# Antibody substitutions against a NERD domain-containing protein

The target is a NERD domain-containing protein from Verrucomicrobiota, possibly just one domain of it. The site combines a short helical stretch with neighbouring strands and loops, and the binder is an antibody Fv. Nothing here has been assayed: the structures and all effects on binding are computed.

Target sequence: MVIESIRQFNHAVPFVPYEIHMASGEHYDVPHPDFISISPRGSFVVVIDAKERPHHLNALLIERATLLNGQKRRRLRKRP

Starting Fv: VH: EVTLKESGPALVKPTQTLTLTCTFSGFSFTTKVQGVGWIRQPPGKALEWLANINYRDKKYYNPSLKNRLTISKDTSKNQVVLTMTNMDPVDTATYYCARAMKDFFSVWGQGTMVTVSS VL: DIQMTQSPSSLSASVGDRVTITCLASEDIGFSLAWYQQKPGKAPKLLIYAARLLHSGVPSRFSGSGSGTDYTLTISSLQPEDFATYYCQQSLNGLFTFGGGTKVEIK

Co-folded model of the target and the binder:
């Protein structure tokens, strides 16, 4: 589900940077598609941060991906 | 720790060719985001981008200067070399090399001052 | 060629002031924008990349905003160490252009 959104974000024209939020509370920024690779089956991703450190992220632990499109208002998340 | 250091002549005569070497450590050309760029700054003036080279040896040049510039890399020595032909006094500047992460320069060398005069 | 028009060219401010610096691109560059700080005699230092992402170790009083053609660097509460020259930089299509710089001086 979230992996499908990440694929769509990576192919967007124009590209919009986005943020990956992990279930742990950590987040990772994707400033350009070259900073992320998705495994062939979508089971994990590798994100390279601005210090060139690779982060291997289990796809099942990705909580959400959020476009960084300049909105300043806080969006209320839908309740389950 | 990522570091970069520029080396080359401090004084060049008009019409001569400038050769600058960037020696770096703490990274290599192993990922598709890695690159090295050259930027100069005349005394008291703005930064001016010169050239970039990426991990696959793709080269990008400032269009206004591209006929004077050549960039290359030697990955076995962790070096990037910039050559600039037909130097003129207006080219007097501090020359920086920097690590490029695709679209931004994350770490800069200290710079080297190059004076072009008779 | 993409032109970057940075304004103002200089400003005077006091510690604690909110400072805003603007860059205008001659065409749509999306999020392909970075901001740098340079102190006299020193190399530039990256502050912001992708228009709004804060580089590691940069204080949270720095923020970037904008997309398209209009971009802003904001310092929410100016500190003594923030007196410096600031540059924006576009990077569309692998070609780079810096703005003319904004010198921030103590009032």
């Amino acid at each position: 589900m979230v992996i499908e959104s990440i694929r769509q974000f990576n192919h967007a024209v124009p590209f919009v940077p986005y943020e990956i939020h992990m279930a742990s509370g950590e987040h990772y920024d994707v400033p350009h598609p070259d900073f992320i690779s998705i495994s062939p089956r979508g089971s994990f991703v590798v994100v390279i941060d601005a210090k060139e450190r690779p982060h291997h992220l289990n796809a099942l632990l990705i909580e959400r991906a959020t476009l960084l499109n300049g909105q300043k208002r806080r969006r209320l998340r839908k309740r389950p | 720790e990522v570091t970069l250091k520029e080396s080359g002549p401090a004084l060049v005569k008009p019409t001569q060719t400038l050769t600058l070497t960037c020696t770096f450590s703490g990274f290599s050309f192993t990922t598709k985001v890695q690159g090295v760029g050259w930027i100069r700054q005349p005394p008291g003036k703005a930064l001016e981008w010169l050239a970039n080279i990426n991990y696959r040896d793709k080269k990008y040049y400032n269009p206004s200067l591209k006929n004077r510039l050549t960039i290359s890399k030697d990955t076995s020595k962790n070096q990037v070399v910039l050559t600039m032909t037909n130097m003129d006094p207006v080219d007097t500047a501090t020359y920086y090399c920097a690590r490029a992460m695709k679209d931004f320069f994350s770490v800069w060398g200290q710079g080297t001052m190059v004076t072009v005069s008779s | 060629d993409i032109q970057m028009t940075q304004s103002p060219s200089s400003l005077s401010a006091s510690v604690g002031d909110r400072v805003t610096i603007t860059c205008l691109a001659s065409e749509d560059i999306g999020f392909s924008l970075a901001w740098y700080q340079q102190k006299p005699g020193k190399a530039p230092k990256l502050l912001i990349y992708a228009a709004r992402l804060l580089h590691s170790g940069v204080p949270s009083r720095f923020s970037g905003s904008g997309s398209g053609t209009d971009y802003t660097l904001t310092i929410s509460s100016l500190q003594p160490e923030d007196f410096a020259t600031y540059y924006c930089q576009q990077s569309l299509n692998g070609l780079f252009t810096f703005g003319g710089g904004t010198k921030v001086e103590i009032k």

Numbering is sequential along each chain and follows no antibody scheme. On the target, the helical stretch holds D34 and F35, just after P31 and H32. The site also takes in I48, A50, K51 and E52, along with V16, P17, D29 and L68.

## 1. Heavy M101N

The interaction made by the heavy M101N variant is predicted to lose a great deal of strength against the starting design. This CDR-H3 methionine lies against target F35, A50 and E52, whereas the asparagine variant has no reliable pose. A short, polar amide is probably a poor cover for that largely hydrophobic patch. Methionine stays.

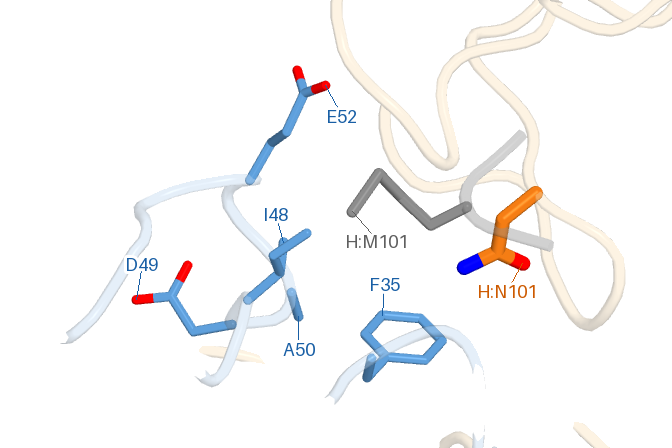
Heavy M101N laid onto the earlier pose near target F35, A50 and E52, with the old side chain gray, the new one orange and target residues blue. Only one of the repeated predictions is pictured each time, with dashes for its possible hydrogen bonds; the description keeps to bonds found in a majority of the models.

## 2. Heavy F104E

With heavy F104E, the binder is predicted to bind far more weakly than the start. The CDR-H3 phenylalanine rests on target F35 and A50, and with glutamate the complex cannot be placed confidently. The likely cost is trading a ring for a charge beside nonpolar groups, so phenylalanine is kept.

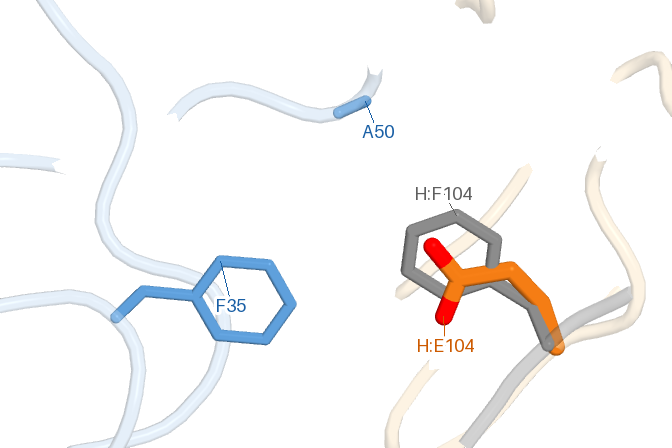
Heavy F104E overlaid on the earlier pose, with target F35 and A50.

## 3. Light F31V

The light F31V form is expected to grip the target much less tightly than the start. In CDR-L1, the phenylalanine covers target V16, P17 and L68; the valine variant yields no dependable arrangement. Valine is hydrophobic too, which suggests that the ring's reach or flat face matters. The substitution is dropped.

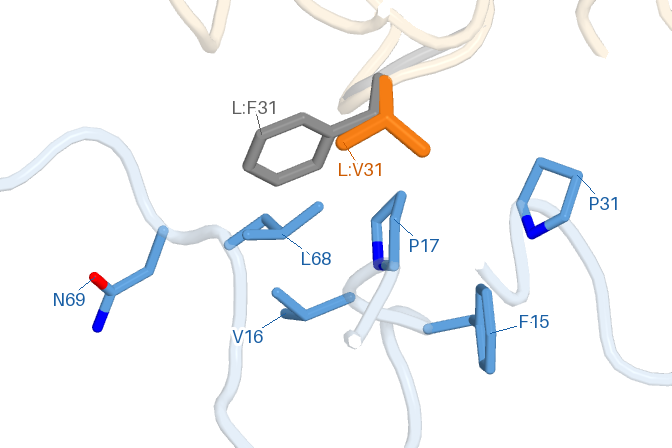
Light F31V superimposed on the earlier pose, near target V16, P17 and L68.

## 4. Light L53K

Assuming the binder acquires light L53K, the complex is predicted to be far less stable than the starting one. This CDR-L2 leucine touches target D29 and L68. Lysine could in principle pair with the aspartate, but no trustworthy pose emerges. Leucine's branched, nonpolar shape may be worth more than a charge here, and it remains.

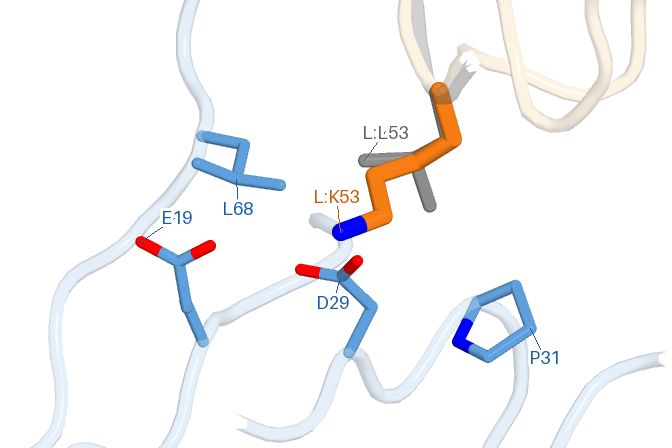
Light L53K laid onto the earlier pose, among target E19, D29, P31 and L68.

## 5. Light H55Y

With light H55Y, the binder outperforms the start in predicted binding. The CDR-L2 histidine only grazes target A50, while tyrosine settles against both A50 and K51. Its longer ring system plausibly closes a gap at the interface. This variant becomes the best design so far.

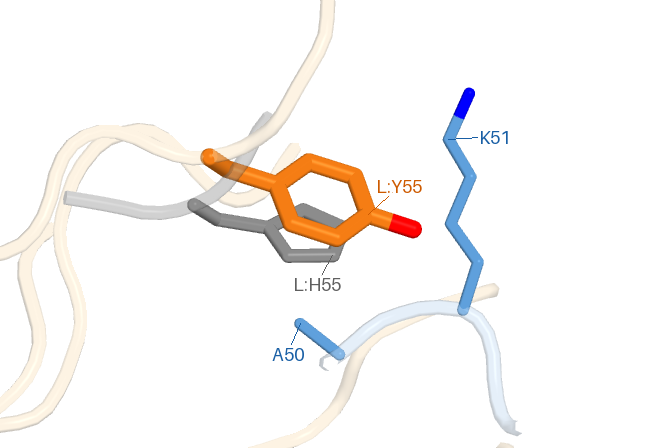
Light H55Y beside target A50 and K51.

## 6. Light F31Y

The modelled interaction of the light F31Y variant keeps roughly the strength of the best design so far. Tyrosine preserves the packing on target V16 and P17 and also reaches N69, without evident benefit. Taken with the valine result, this suggests that the aromatic ring is what counts. Phenylalanine stays in place.

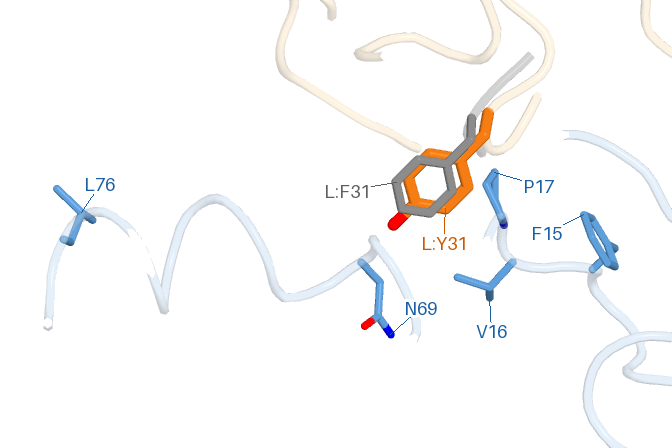
Light F31Y with target V16, P17 and N69.

## 7. Heavy K102G

Evaluated with heavy K102G, the binder is predicted to bind much more weakly than the best design so far. The CDR-H3 lysine forms a salt bridge with target D34 and lies along H32, D34 and F35. Glycine offers neither the charge nor the packing, and may also loosen the loop. The variant's pose is uncertain, and lysine is retained.

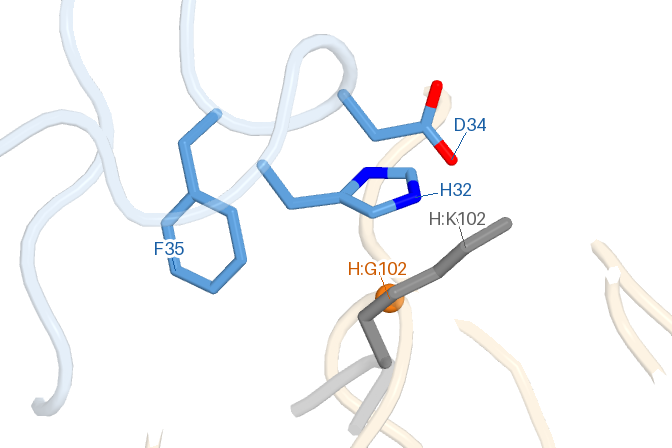
Heavy K102G with target H32, D34 and F35.

## 8. Heavy Q34G/light F31Y

The heavy Q34G/light F31Y form is computed to grip far less tightly than the best design so far. Beforehand, heavy Q34 in CDR-H1 touches and hydrogen-bonds to target E52, while light F31 covers target V16 and P17. Afterwards, there is no reliable pose to inspect.

Light F31Y alone is about neutral on this same background, so the glycine is the probable cause, perhaps through the missing hydrogen bond or a floppier backbone. The pair is set aside.

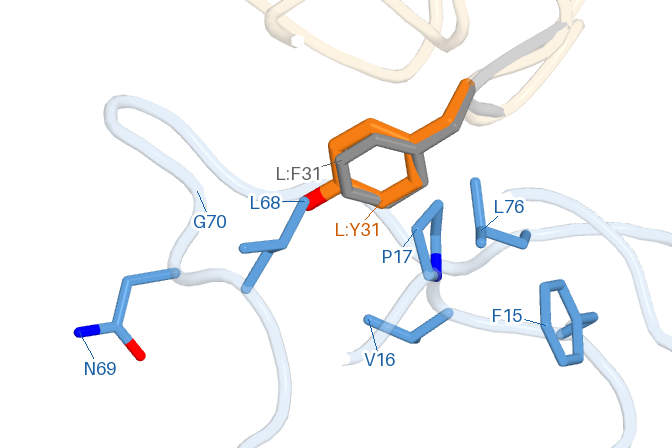
The light F31Y substitution of this pair, overlaid on the earlier pose near target V16, P17 and N69.

## 9. Heavy D103I

If the binder takes on heavy D103I, the complex is expected to be more stable than with the best design so far. The CDR-H3 aspartate hardly reaches target H32, whereas isoleucine sits against both P31 and H32. A nonpolar side chain seems better suited to those two rings, even though neighbouring heavy K102 loses its contact with target F35. Heavy D103I is carried forward with light H55Y.

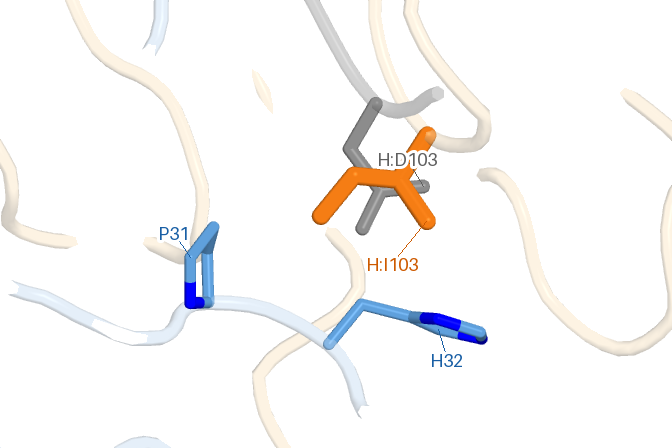
Heavy D103I next to target P31 and H32.

## 10. Light L53R/Y55M

Assessed with light L53R/Y55M, the binder underperforms the best design so far in predicted binding. Where leucine touches target D29 and L68, arginine contacts E19 and D29 and forms salt bridges with both. Methionine meets target A50, as the tyrosine does.

Elsewhere, heavy M101 gains contact with target A50, but light F31 loses target V16, light A50 loses target P31, and light R52 loses its hydrogen bond to the target L68 backbone. The salt bridges apparently do not make up for this, though neither substitution can be blamed alone. Both are dropped.

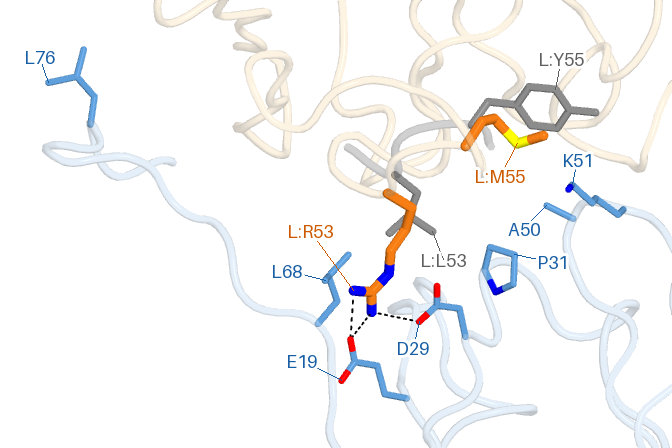
Light L53R/Y55M with target E19, D29, A50 and L68.

## 11. Heavy Q34S

The interaction made by the heavy Q34S variant is predicted to gain strength over the best design so far. Serine gives up glutamine's packing on target E52 but keeps the hydrogen bond. Heavy T31 and V33 now press against that glutamate and heavy M101 against target A50, while light S56 loses its packing on target K51.

A smaller side chain may let its neighbours move closer while still supplying the bond that glycine cannot. Serine is carried forward.

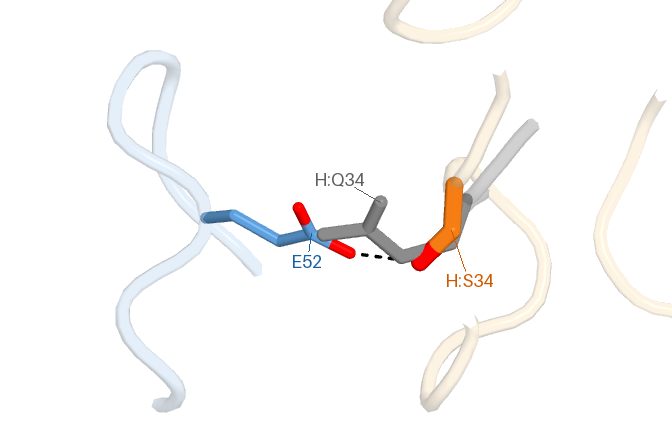
Heavy Q34S beside target E52.

## 12. Heavy V33Y

The heavy V33Y form is modelled as gripping much less tightly than the best design so far. This CDR-H1 valine nestles among target D34, F35, I48 and E52; tyrosine keeps only D34 and I48, and the pose shifts. Heavy T31 loses target I48, and heavy K32 loses hydrogen bonds to target S37 and the I36 backbone, although light S56 regains packing on target K51. The ring is probably too bulky for this space, so valine stays.

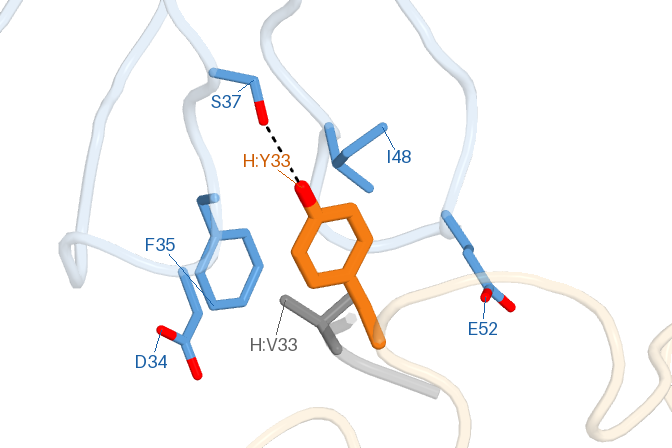
Heavy V33Y among target D34, F35, S37, I48 and E52.

## 13. Light R52Q

Assuming the binder acquires light R52Q, the predicted complex is about as stable as with the best design so far. The CDR-L2 arginine hydrogen-bonds to the backbone of target L68, while glutamine leans on that residue instead. Light F31 picks up target G70, and light L53 loses target P31. These small exchanges appear to cancel, and arginine is kept.

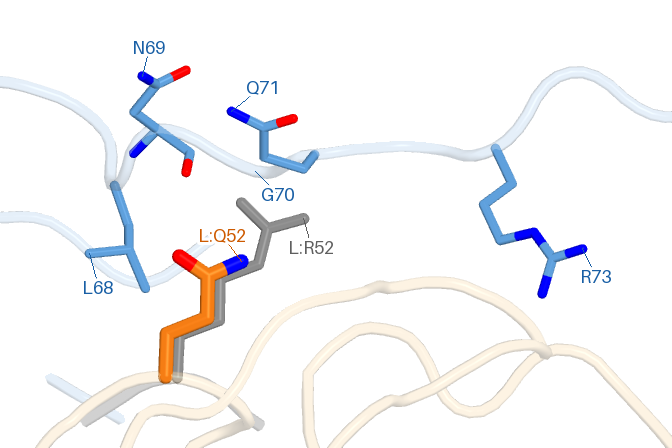
Light R52Q near target L68, N69, G70 and Q71.

## 14. Heavy S34K

With heavy S34K, the binder falls far short of the best design so far in predicted binding. Lysine replaces serine's hydrogen bond to target E52 with a salt bridge and packing, and light S56 gains packing on target K51. However, heavy T31 loses both its hydrogen bond and its packing with target E52, and heavy K32 loses its bond to the target I36 backbone. The long side chain seems to disrupt the fit of CDR-H1 despite its complementary charge. Serine remains.

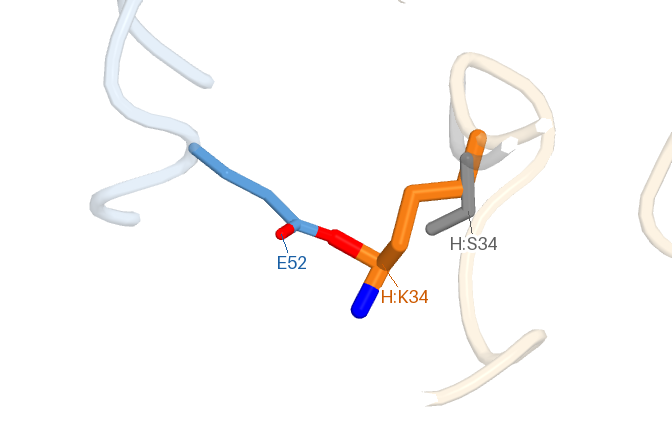
Heavy S34K beside target E52.

## 15. Light F31Y/S32Y

The computed interaction of the light F31Y/S32Y variant gains strength over the best design so far. Light Y31 keeps target V16 and P17 and adds N69. Next to it in CDR-L1, serine has no consistent target contact, whereas light Y32 rests on target H32. The gain comes despite light R52 losing its bond to the target L68 backbone and light L53 losing target P31 and L68.

Light F31Y alone is about neutral on an earlier background, which points toward S32Y, but that substitution is never tested by itself. Both are kept.

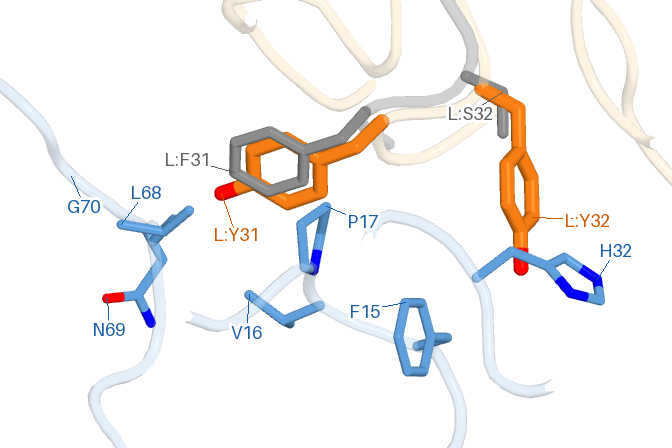
Light F31Y/S32Y with target V16, P17, H32 and N69.

## The resulting design

The best design overall carries heavy Q34S/D103I and light F31Y/S32Y/H55Y, and it is predicted to bind far better than the start, with a confidently modelled interface.

Final Fv: VH: EVTLKESGPALVKPTQTLTLTCTFSGFSFTTKVSGVGWIRQPPGKALEWLANINYRDKKYYNPSLKNRLTISKDTSKNQVVLTMTNMDPVDTATYYCARAMKIFFSVWGQGTMVTVSS VL: DIQMTQSPSSLSASVGDRVTITCLASEDIGYYLAWYQQKPGKAPKLLIYAARLLYSGVPSRFSGSGSGTDYTLTISSLQPEDFATYYCQQSLNGLFTFGGGTKVEIK

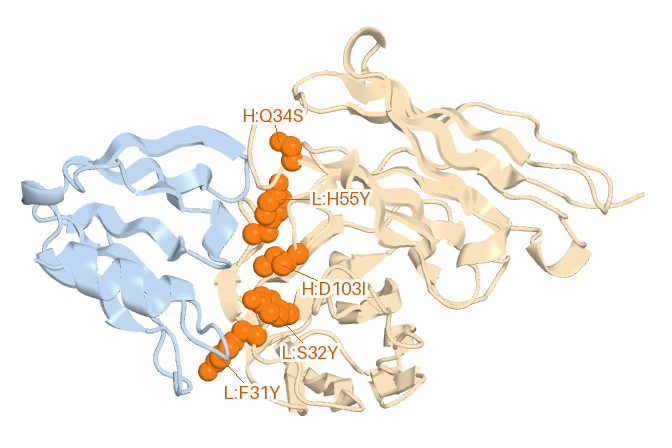
The whole final complex, with the target pale blue, the binder pale orange and side chains that differ from the start as orange spheres.

## What this target wants from a binder

The predictions favor a largely hydrophobic CDR-H3, with heavy M101 and F104 over target F35 and A50, and heavy I103 against target P31 and H32. Beside them, heavy K102 pairs with target D34. Target E52 takes a salt bridge from heavy R99 and a hydrogen bond from heavy T31, neither varied here. Nearby, the models prefer compact residues: valine at heavy 33 and a small hydrogen-bonding serine at heavy 34.

On the light chain, they favor an aromatic ring at 31 over target V16 and P17, tyrosine at 55 against target A50, leucine at 53, and probably tyrosine at 32 against target H32.

The predictions argue against polar or charged replacements at heavy 101 and 104, glycine at heavy 102 and probably heavy 34, a small side chain at light 31, and a bulky ring at heavy 33. They also discourage long cationic residues at heavy 34 or light 53, where the variants that gain salt bridges lose surrounding contacts.